Tuning a nanobody against a MAM domain from Onchocercidae

The target is a MAM domain-containing protein from the Onchocercidae, a family of filarial worms, and the sequence may cover just one domain. Its site is a patch of strands bearing two tryptophans, bordered by loops.

Target sequence: MEEEKYEERRATLSFSYWRSNNISKLDVCIAQQNAFICTYTAPDIVGNELRWIKQKITLSNNLLTPFKIVFRARNIHTPSDIVAVDEIEYSNYPPKAFSSSVCFI

Starting nanobody: QVQLQESGGGLVQPGGSLRLSCAASGDISSIAALGWYRQSPGKQRELVATILGPDHAVHVYSVKGRFTISRENAKNAWYLQMNSLKPEDTGVYYCHALTDDGRDSWGQGTQVTVSS

Co-folded model of the target and the binder:
């Protein structure tokens, strides 16, 4: 059985997010067999702009093995530290062993 | 500063319904997010439902489909309609507001008890 890492794979991930402050962070990460790599971190809020932000990112050019997309909130210290994600849409080239997951905080 | 007062808690049987109300006063024009939290016995206060921005409602997974947050701007109030109540929904429910300067305001809490 041939290794799938010779095939170029791309994934486009679209989502909206809302963050209550700049201390709490949002990452988008790829979890694979023995690897966990974060490829996107939401930038700091500028001014008093607490609003929903739409984002579209390209995940790795070469995702040849089964993987999970992870939305990770960091530095959630109080109950009112909010990182919210919604409107998640995923598309890719090949139909093999793909998965996605949604997490709300 | 924003002052918040909850009402509508009580004792209800499993499968029953309650409607919680939160009345807001003070500097209400600065509210950027509002919602409901709960604290169950032996647990930390946790989010139940929130409206982020003017009308984007978010419910945690455990209450989705059973609870609905809503807002009535004319009365400076928001509500939590709780249907199909379960014993694990028992706790003190707090209304919450986050103002655009990052400050939190909390009500004093209202007890919800779901027991047969």
């Amino acid at each position: 059985m041939e290794e799938e890492k010779y095939e170029e794979r791309r994934a486009t991930l679209s989502f909206s997010y809302w963050r209550s402050n700049n201390i709490s962070k949002l990452d988008v990460c790829i979890a694979q067999q023995n690897a966990f790599i974060c490829t996107y971190t939401a930038p700091d809020i500028v001014g008093n702009e607490l609003r929903w932000i739409k984002q579209k990112i390209t995940l790795s050019n070469n995702l040849l093995t089964p993987f999970k997309i992870v939305f990770r909130a960091r530095n959630i210290h109080t109950p009112s530290d909010i990182v919210a994600v919604d409107e998640i849409e995923y598309s890719n080239y090949p139909p093999k062993a793909f998965s996605s997951s949604v997490c709300f905080i | 500063q924003v002052q918040l007062q909850e009402s509508g808690g009580g004792l209800v049987q499993p499968g029953g319904s309650l409607r919680l109300s939160c009345a807001a006063s003070g500097d209400i024009s600065s509210i950027a997010a509002l919602g409901w939290y709960r604290q169950s016995p032996g647990k930390q206060r946790e989010l139940v439902a929130t409206i982020l921005g003017p009308d984007h409602a978010v419910h945690v997974y455990s209450v989705k489909g059973r609870f609905t947050i809503s807002r009535e701007n004319a009365k400076n109030a928001w509500y939590l309609q709780m249907n199909s109540l379960k014993p694990e929904d028992t706790g003190v429910y707090y209304c919450h507001a986050l103002t655009d300067d990052g400050r939190d305001s909390w009500g004093q809490g209202t007890q919800v008890t779901v027991s047969s």

Residues are numbered sequentially along each chain, without an antibody numbering scheme. All structures and binding effects here are computed estimates that experiments would have to confirm.

The starting binder rested CDR1 on the target's Trp18 and Leu50, CDR2 on Trp18, Trp52, Ile82 and Asp86, and CDR3 on Trp18, Ser20 and Ser80. Its framework Tyr37 met the target's Pro79. Each step swapped residues in the best binder so far, called the parent.

The first step was His56→Arg in CDR2, where histidine had packed against and hydrogen-bonded to the target's Trp52 and Asp86. The swap likely won on binding and gave the new parent. Arginine still lay against Trp52 and formed salt bridges with Asp86 and Glu87, while the binder's Leu98 gained contact with the target's Leu50. A long, positive side chain probably suited this acidic pair.

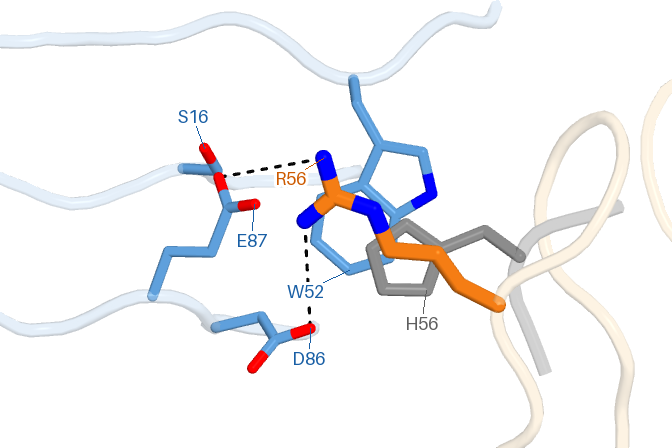
His56→Arg beside the target's Trp52, Asp86 and Glu87, with the old side chain gray, the new one orange and target residues blue. The close-ups each come from a single predicted structure, whose polar contacts are dashed; the text counts only contacts that most of the models share.

Next came Leu52→Trp in CDR2. The leucine had nestled among the target's Trp18, Trp52 and Ile82, its backbone hydrogen-bonded to Trp52. The predicted hold on the target loosened sharply. No reliable bound arrangement emerged, perhaps because the double ring was too large for that space.

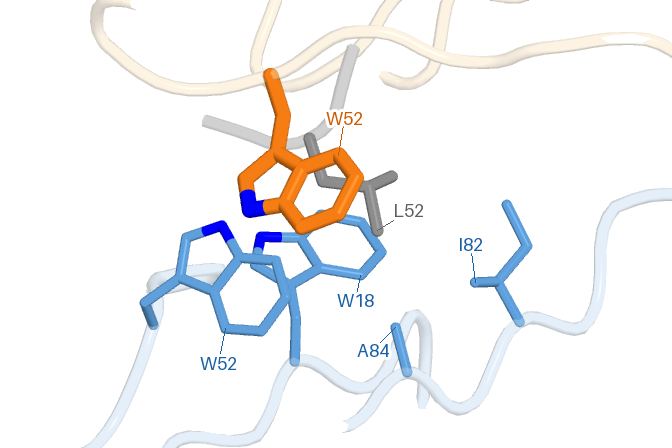
Leu52→Trp, laid onto the parent's pose, with the target's Trp18, Trp52 and Ile82.

Gly53→Asn/Thr99→Ile/Asp104→Glu spanned CDR2 and CDR3. Gly53 had grazed the target's tryptophans, Thr99 had grazed Leu50, and Asp104 had hydrogen-bonded to Ser80. The trio likely disfavored complex formation. Asn53 made a backbone hydrogen bond to Trp18, and the other two kept their predecessors' contacts. However, the binder's Leu52 lost its backbone bond, and Tyr37 traded its bond to the target's Pro79 backbone for packing on Ser80. Those losses may have mattered, but no single swap could be blamed.

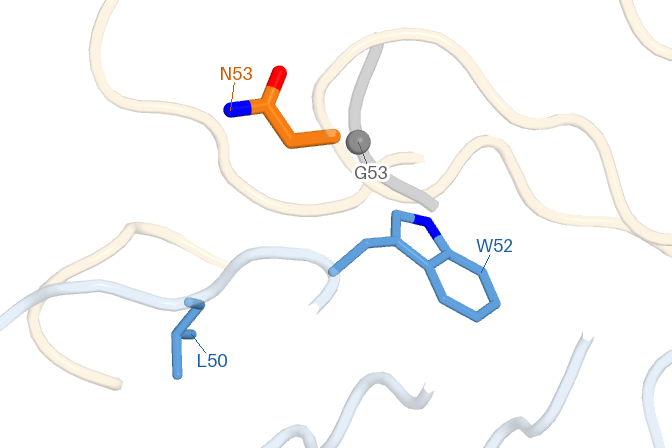
Gly53→Asn near the target's Leu50 and Trp52.

Arg56→Met replaced the residue bridging to the target's Asp86 and Glu87. Predicted binding worsened greatly. Methionine packed against Trp52 and Asp86 but could form no salt bridge, suggesting that length without charge was insufficient.

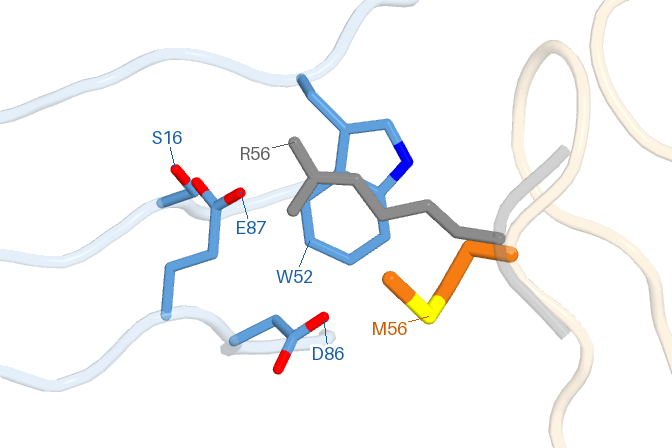
Arg56→Met with the target's Trp52, Asp86 and Glu87.

Ala33→His altered a CDR1 residue that sat against the target's Trp18. The computed outcome was strongly negative for binding. The complex could not be modelled with any certainty, possibly because a ring would not fit where a methyl group had.

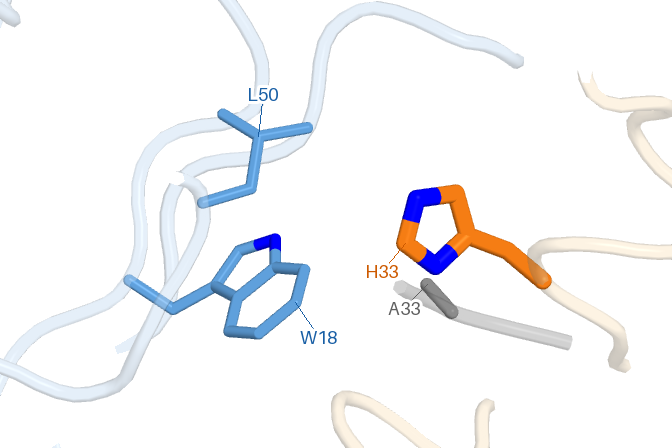
Ala33→His beside the target's Trp18 and Leu50.

In Leu34→Met/Pro54→Lys/Asp100→Asn, the old CDR1 leucine and CDR2 proline had no lasting target contact, and the CDR3 aspartate only brushed the target's Asn48 and Leu50. The variant likely tied with the parent, which was retained. Met34 and Lys54 stayed unengaged. Asn100 packed against Glu49 and hydrogen-bonded to the Leu50 backbone, but the binder's Leu98 lost touch with Leu50, so gain and loss may have cancelled.

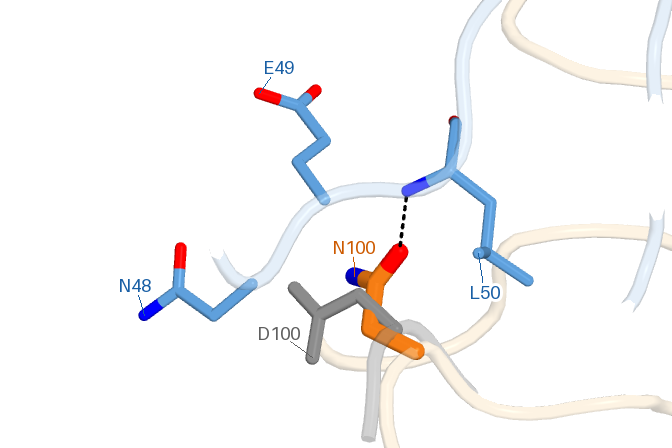
Asp100→Asn with the target's Asn48, Glu49 and Leu50.

Leu52→Glu put an acid in place of the leucine lying among the target's Trp18, Trp52 and Ile82. The modelled grip became far looser, and no dependable pose was found. Burying a charge among these nonpolar groups was probably costly.

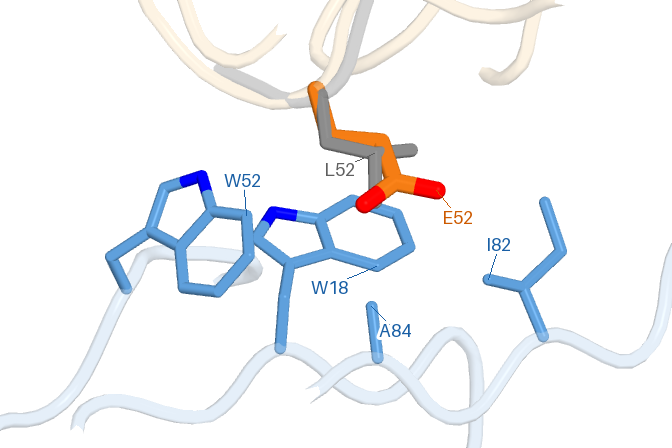
Leu52→Glu, laid onto the parent's pose, with the target's Trp18, Trp52 and Ile82.

Arg56→Val exchanged the partner of the target's Trp52, Asp86 and Glu87 for a short, branched residue. This likely made complex formation less favorable. Valine kept only the Trp52 contact, presumably lacking both the reach and the charge to engage the acids.

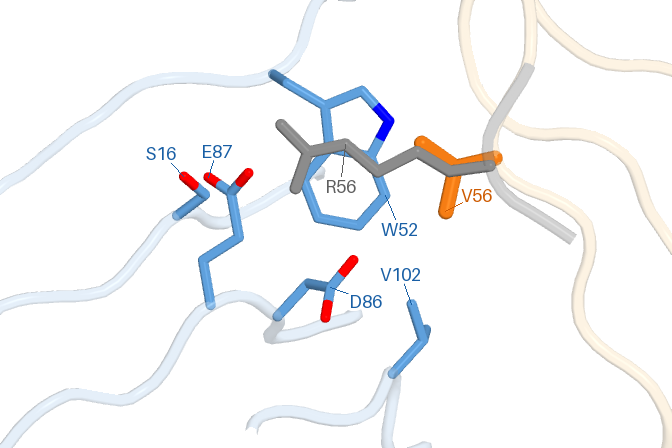
Arg56→Val with the target's Trp52, Asp86 and Glu87.

Leu98→Phe changed a CDR3 residue that touched the target's Trp18, Ser20 and Leu50. Binding was predicted to worsen. The ring kept those partners and added Ser80, but the binder's Tyr37 lost its hydrogen bond to the target's Pro79 backbone. The extra bulk may have nudged the interface out of its earlier fit.

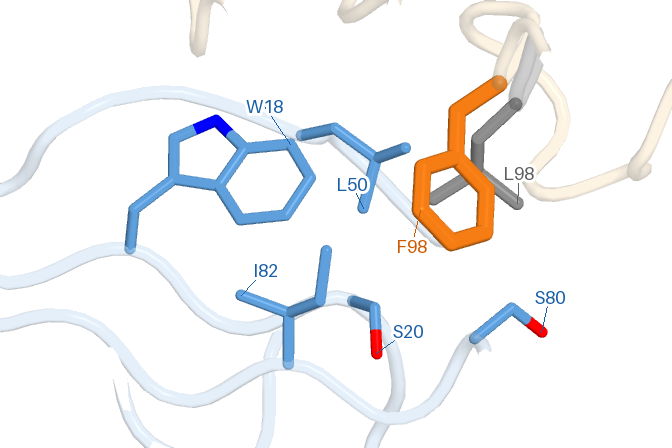
Leu98→Phe among the target's Trp18, Ser20, Leu50 and Ser80.

Arg56→Leu returned to the arginine paired with the target's Asp86 and Glu87. The computed effect on binding was heavily negative. No trustworthy pose remained to inspect, though leucine, like methionine and valine, had no charge to offer the acids.

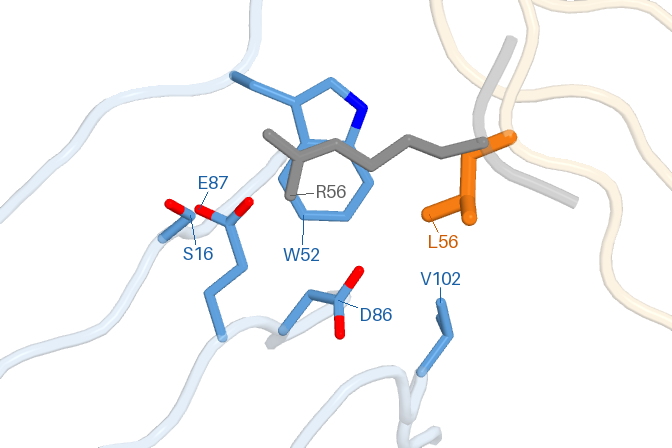
Arg56→Leu near the target's Trp52, Asp86 and Glu87.

Arg56→Ile replaced the same salt-bridging residue. Against the parent, it likely lost on binding. Isoleucine touched only the target's Trp52. Missing salt bridges could account for all four nonpolar replacements, although the contacts did not explain why valine and isoleucine suffered less than methionine and leucine.

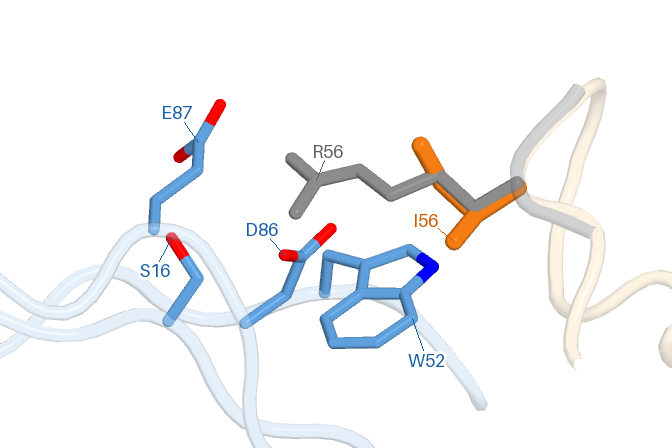
Arg56→Ile with the target's Trp52, Asp86 and Glu87.

Val58→Phe enlarged a CDR2 residue that had touched the target's Trp52 at the start but had no consistent contact in the parent. The predicted hold tightened, and this variant became the parent, carrying Arg56 and Phe58. The ring packed against the target's Trp52, Val102 and Cys103, probably covering nonpolar surface that valine could not readily reach.

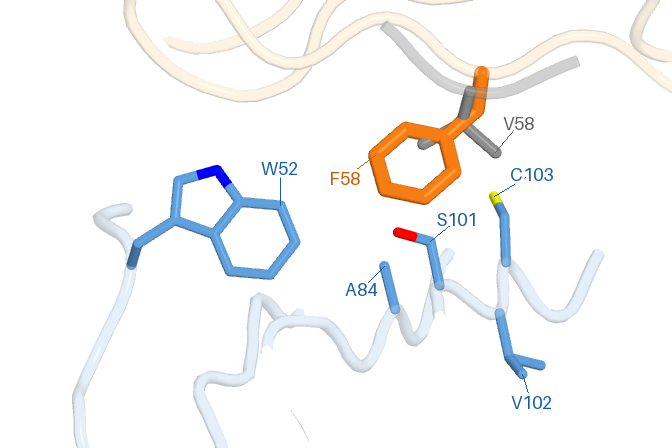
Val58→Phe with the target's Trp52, Val102 and Cys103.

Ala32→Leu enlarged the CDR1 residue resting on the target's Leu50. It likely disfavored complex formation by a wide margin. Leucine still met Leu50, and the binder's Tyr37 gained contact with the target's Ser80. Crowding was possible, but the contacts did not account for so large a drop.

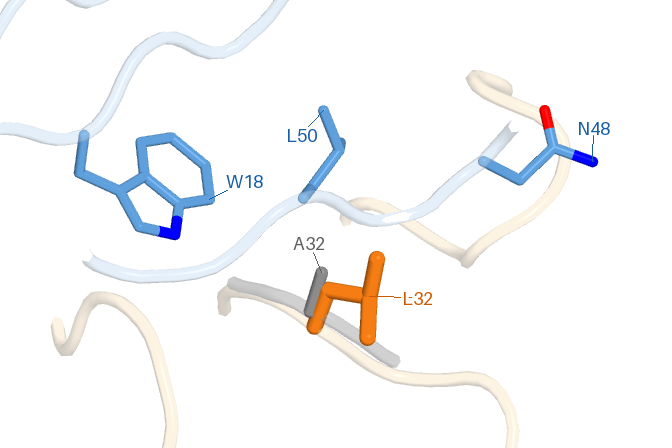
Ala32→Leu near the target's Trp18, Asn48 and Leu50.

Leu52→Tyr/Gly53→Ile/Phe58→Asp reworked CDR2. Leu52 had sat among the target's tryptophans and Ile82, Gly53 had skimmed those tryptophans, and Phe58 had covered Trp52, Val102 and Cys103. Predicted binding fell steeply, leaving no credible pose. Added bulk at the first two positions or a charge at the third could each have been responsible.

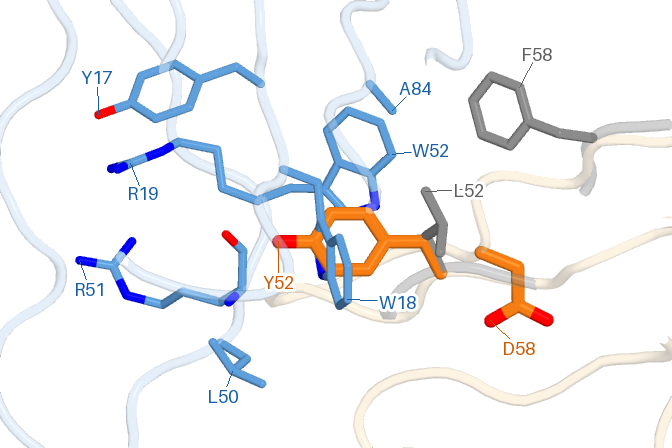
Leu52→Tyr and Phe58→Asp, laid onto the parent's pose, near the target's Trp18, Trp52 and Ala84.

Ala32→Val/Leu52→Tyr/Phe58→Leu changed the binder's contact with the target's Leu50 along with two residues that lay against its Trp52. The computed result was strongly negative for binding, again without a settled pose. Tyrosine at 52 was common to this step and the previous one, consistent with limited room there, but it was never tried alone.

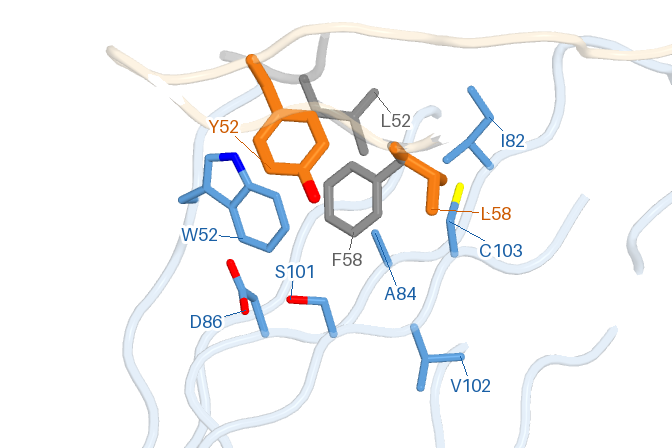
Leu52→Tyr and Phe58→Leu, laid onto the parent's pose, near the target's Trp52, Ile82 and Val102.

Asp101→Leu changed a CDR3 residue that only glanced off the target's Asn48. It likely tied on binding and was not kept. Leucine packed against the target's Asn21, Ile45, Asn48 and Leu50 and formed a backbone-to-backbone hydrogen bond with Asn48. The contacts did not explain why this brought no clear gain.

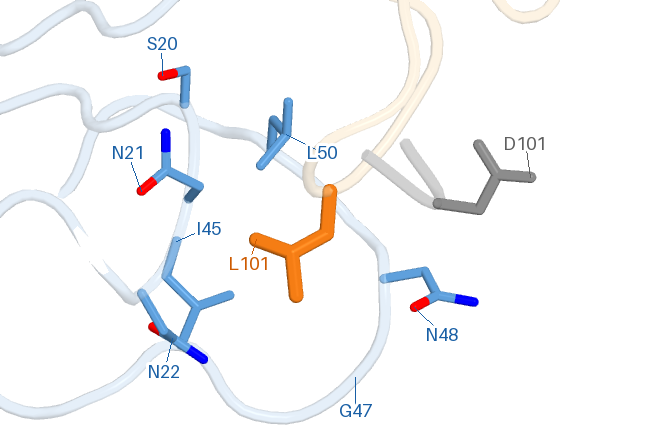
Asp101→Leu with the target's Asn21, Ile45, Asn48 and Leu50.

Asp101→Gly/Gly102→Arg/Asp104→Glu lay wholly in CDR3. Asp101 had skimmed the target's Asn48, Gly102 had no regular partner, and Asp104 had hydrogen-bonded to Ser80. The modelled hold tightened, and all three swaps entered the parent. Gly101 bonded backbone to backbone with Asn48. Arg102 lay across Asn21, Ile45 and Leu50 and hydrogen-bonded to the Gly47 backbone, while Glu104 kept the Ser80 bond.

Elsewhere in the binder, Asp100 gained a bond to the target's Leu50 backbone, Leu98 left Trp18, and Tyr37 again traded its Pro79 bond for packing on Ser80. Glycine's flexibility may have let the loop settle while arginine anchored it, but the credit belonged to the set.

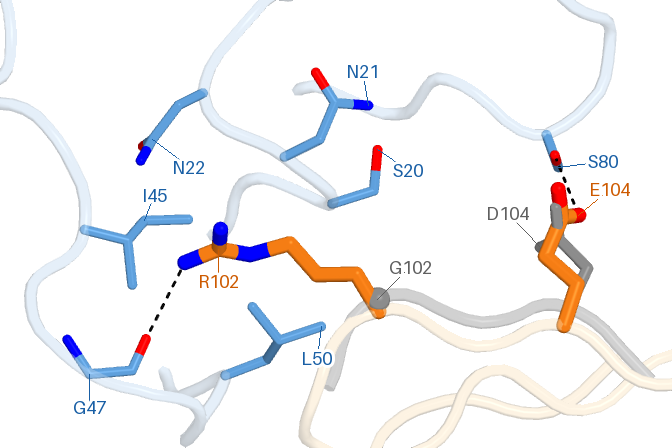
Gly102→Arg and Asp104→Glu with the target's Asn21, Ile45, Gly47, Leu50 and Ser80.

Leu52→Ile/Leu98→Phe/Gly101→Ala followed. Leu52 had touched the target's tryptophans and Ile82, Leu98 had touched Ser20 and Leu50, and Gly101 had bonded to Asn48. Together the swaps likely disfavored complex formation. Ile52 kept the tryptophans but exchanged Ile82 for Ala84 and Cys103, Phe98 added Trp18, Ser80 and Ile82, and some other packing was gained. However, Ala101 made no lasting contact, the binder's Asp100 lost its Leu50 bond, and Arg102 left Asn21. A disturbed CDR3 may have outweighed the added packing, and Phe98 had already been unfavorable alone.

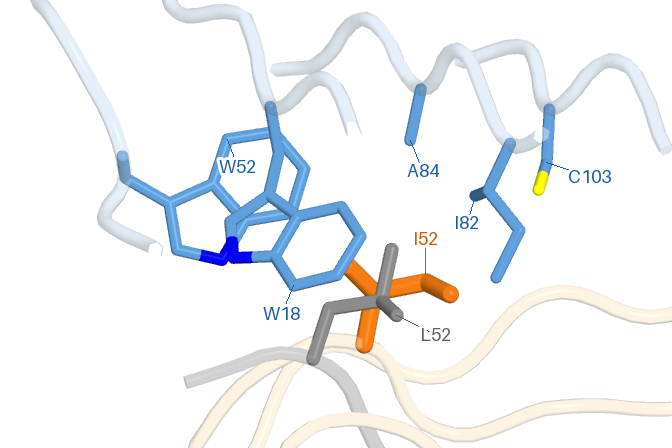
Leu52→Ile with the target's Trp18, Trp52, Ile82, Ala84 and Cys103.

The best design overall carried His56→Arg/Val58→Phe/Asp101→Gly/Gly102→Arg/Asp104→Glu. It was predicted to bind far better than the starting nanobody, and its interface was modelled with confidence.

Final nanobody: QVQLQESGGGLVQPGGSLRLSCAASGDISSIAALGWYRQSPGKQRELVATILGPDRAFHVYSVKGRFTISRENAKNAWYLQMNSLKPEDTGVYYCHALTDGRRESWGQGTQVTVSS

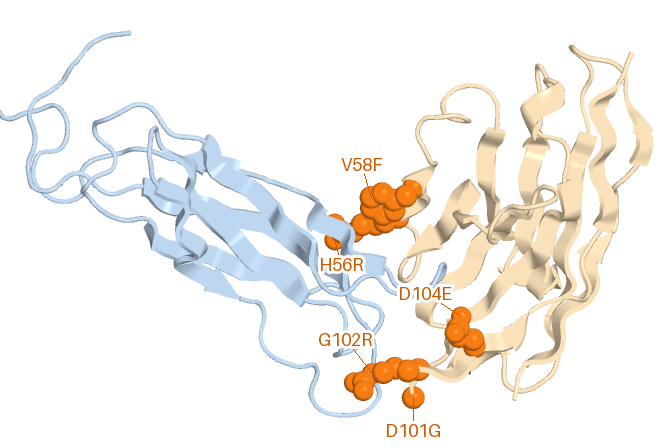
The whole final complex, with the target pale blue, the binder pale orange and side chains that differ from the start as orange spheres.

On this target, the predictions favor a close nonpolar fit around the two tryptophans, with polar contacts on either side. Leucine at binder position 52 suits the space among the target's Trp18, Trp52 and Ile82, and phenylalanine at 58 adds packing on Trp52. Small alanines at 32 and 33 suit the target's Leu50 and Trp18. Position 56 calls for a long, positive side chain, with arginine pairing with Asp86 and Glu87.

In CDR3, the predictions favor leucine at 98 and, as a group, Gly101, Arg102 and Glu104. With Asp100, that group supplies hydrogen bonds to the target's backbone at Gly47, Asn48 and Leu50, and to Ser80, where the binder's Tyr37 also packs. They disfavor larger residues at 32 and 33, a big ring or an acid at 52, nonpolar residues at 56 and phenylalanine at 98. Extra contacts alone were no guarantee of better predicted binding.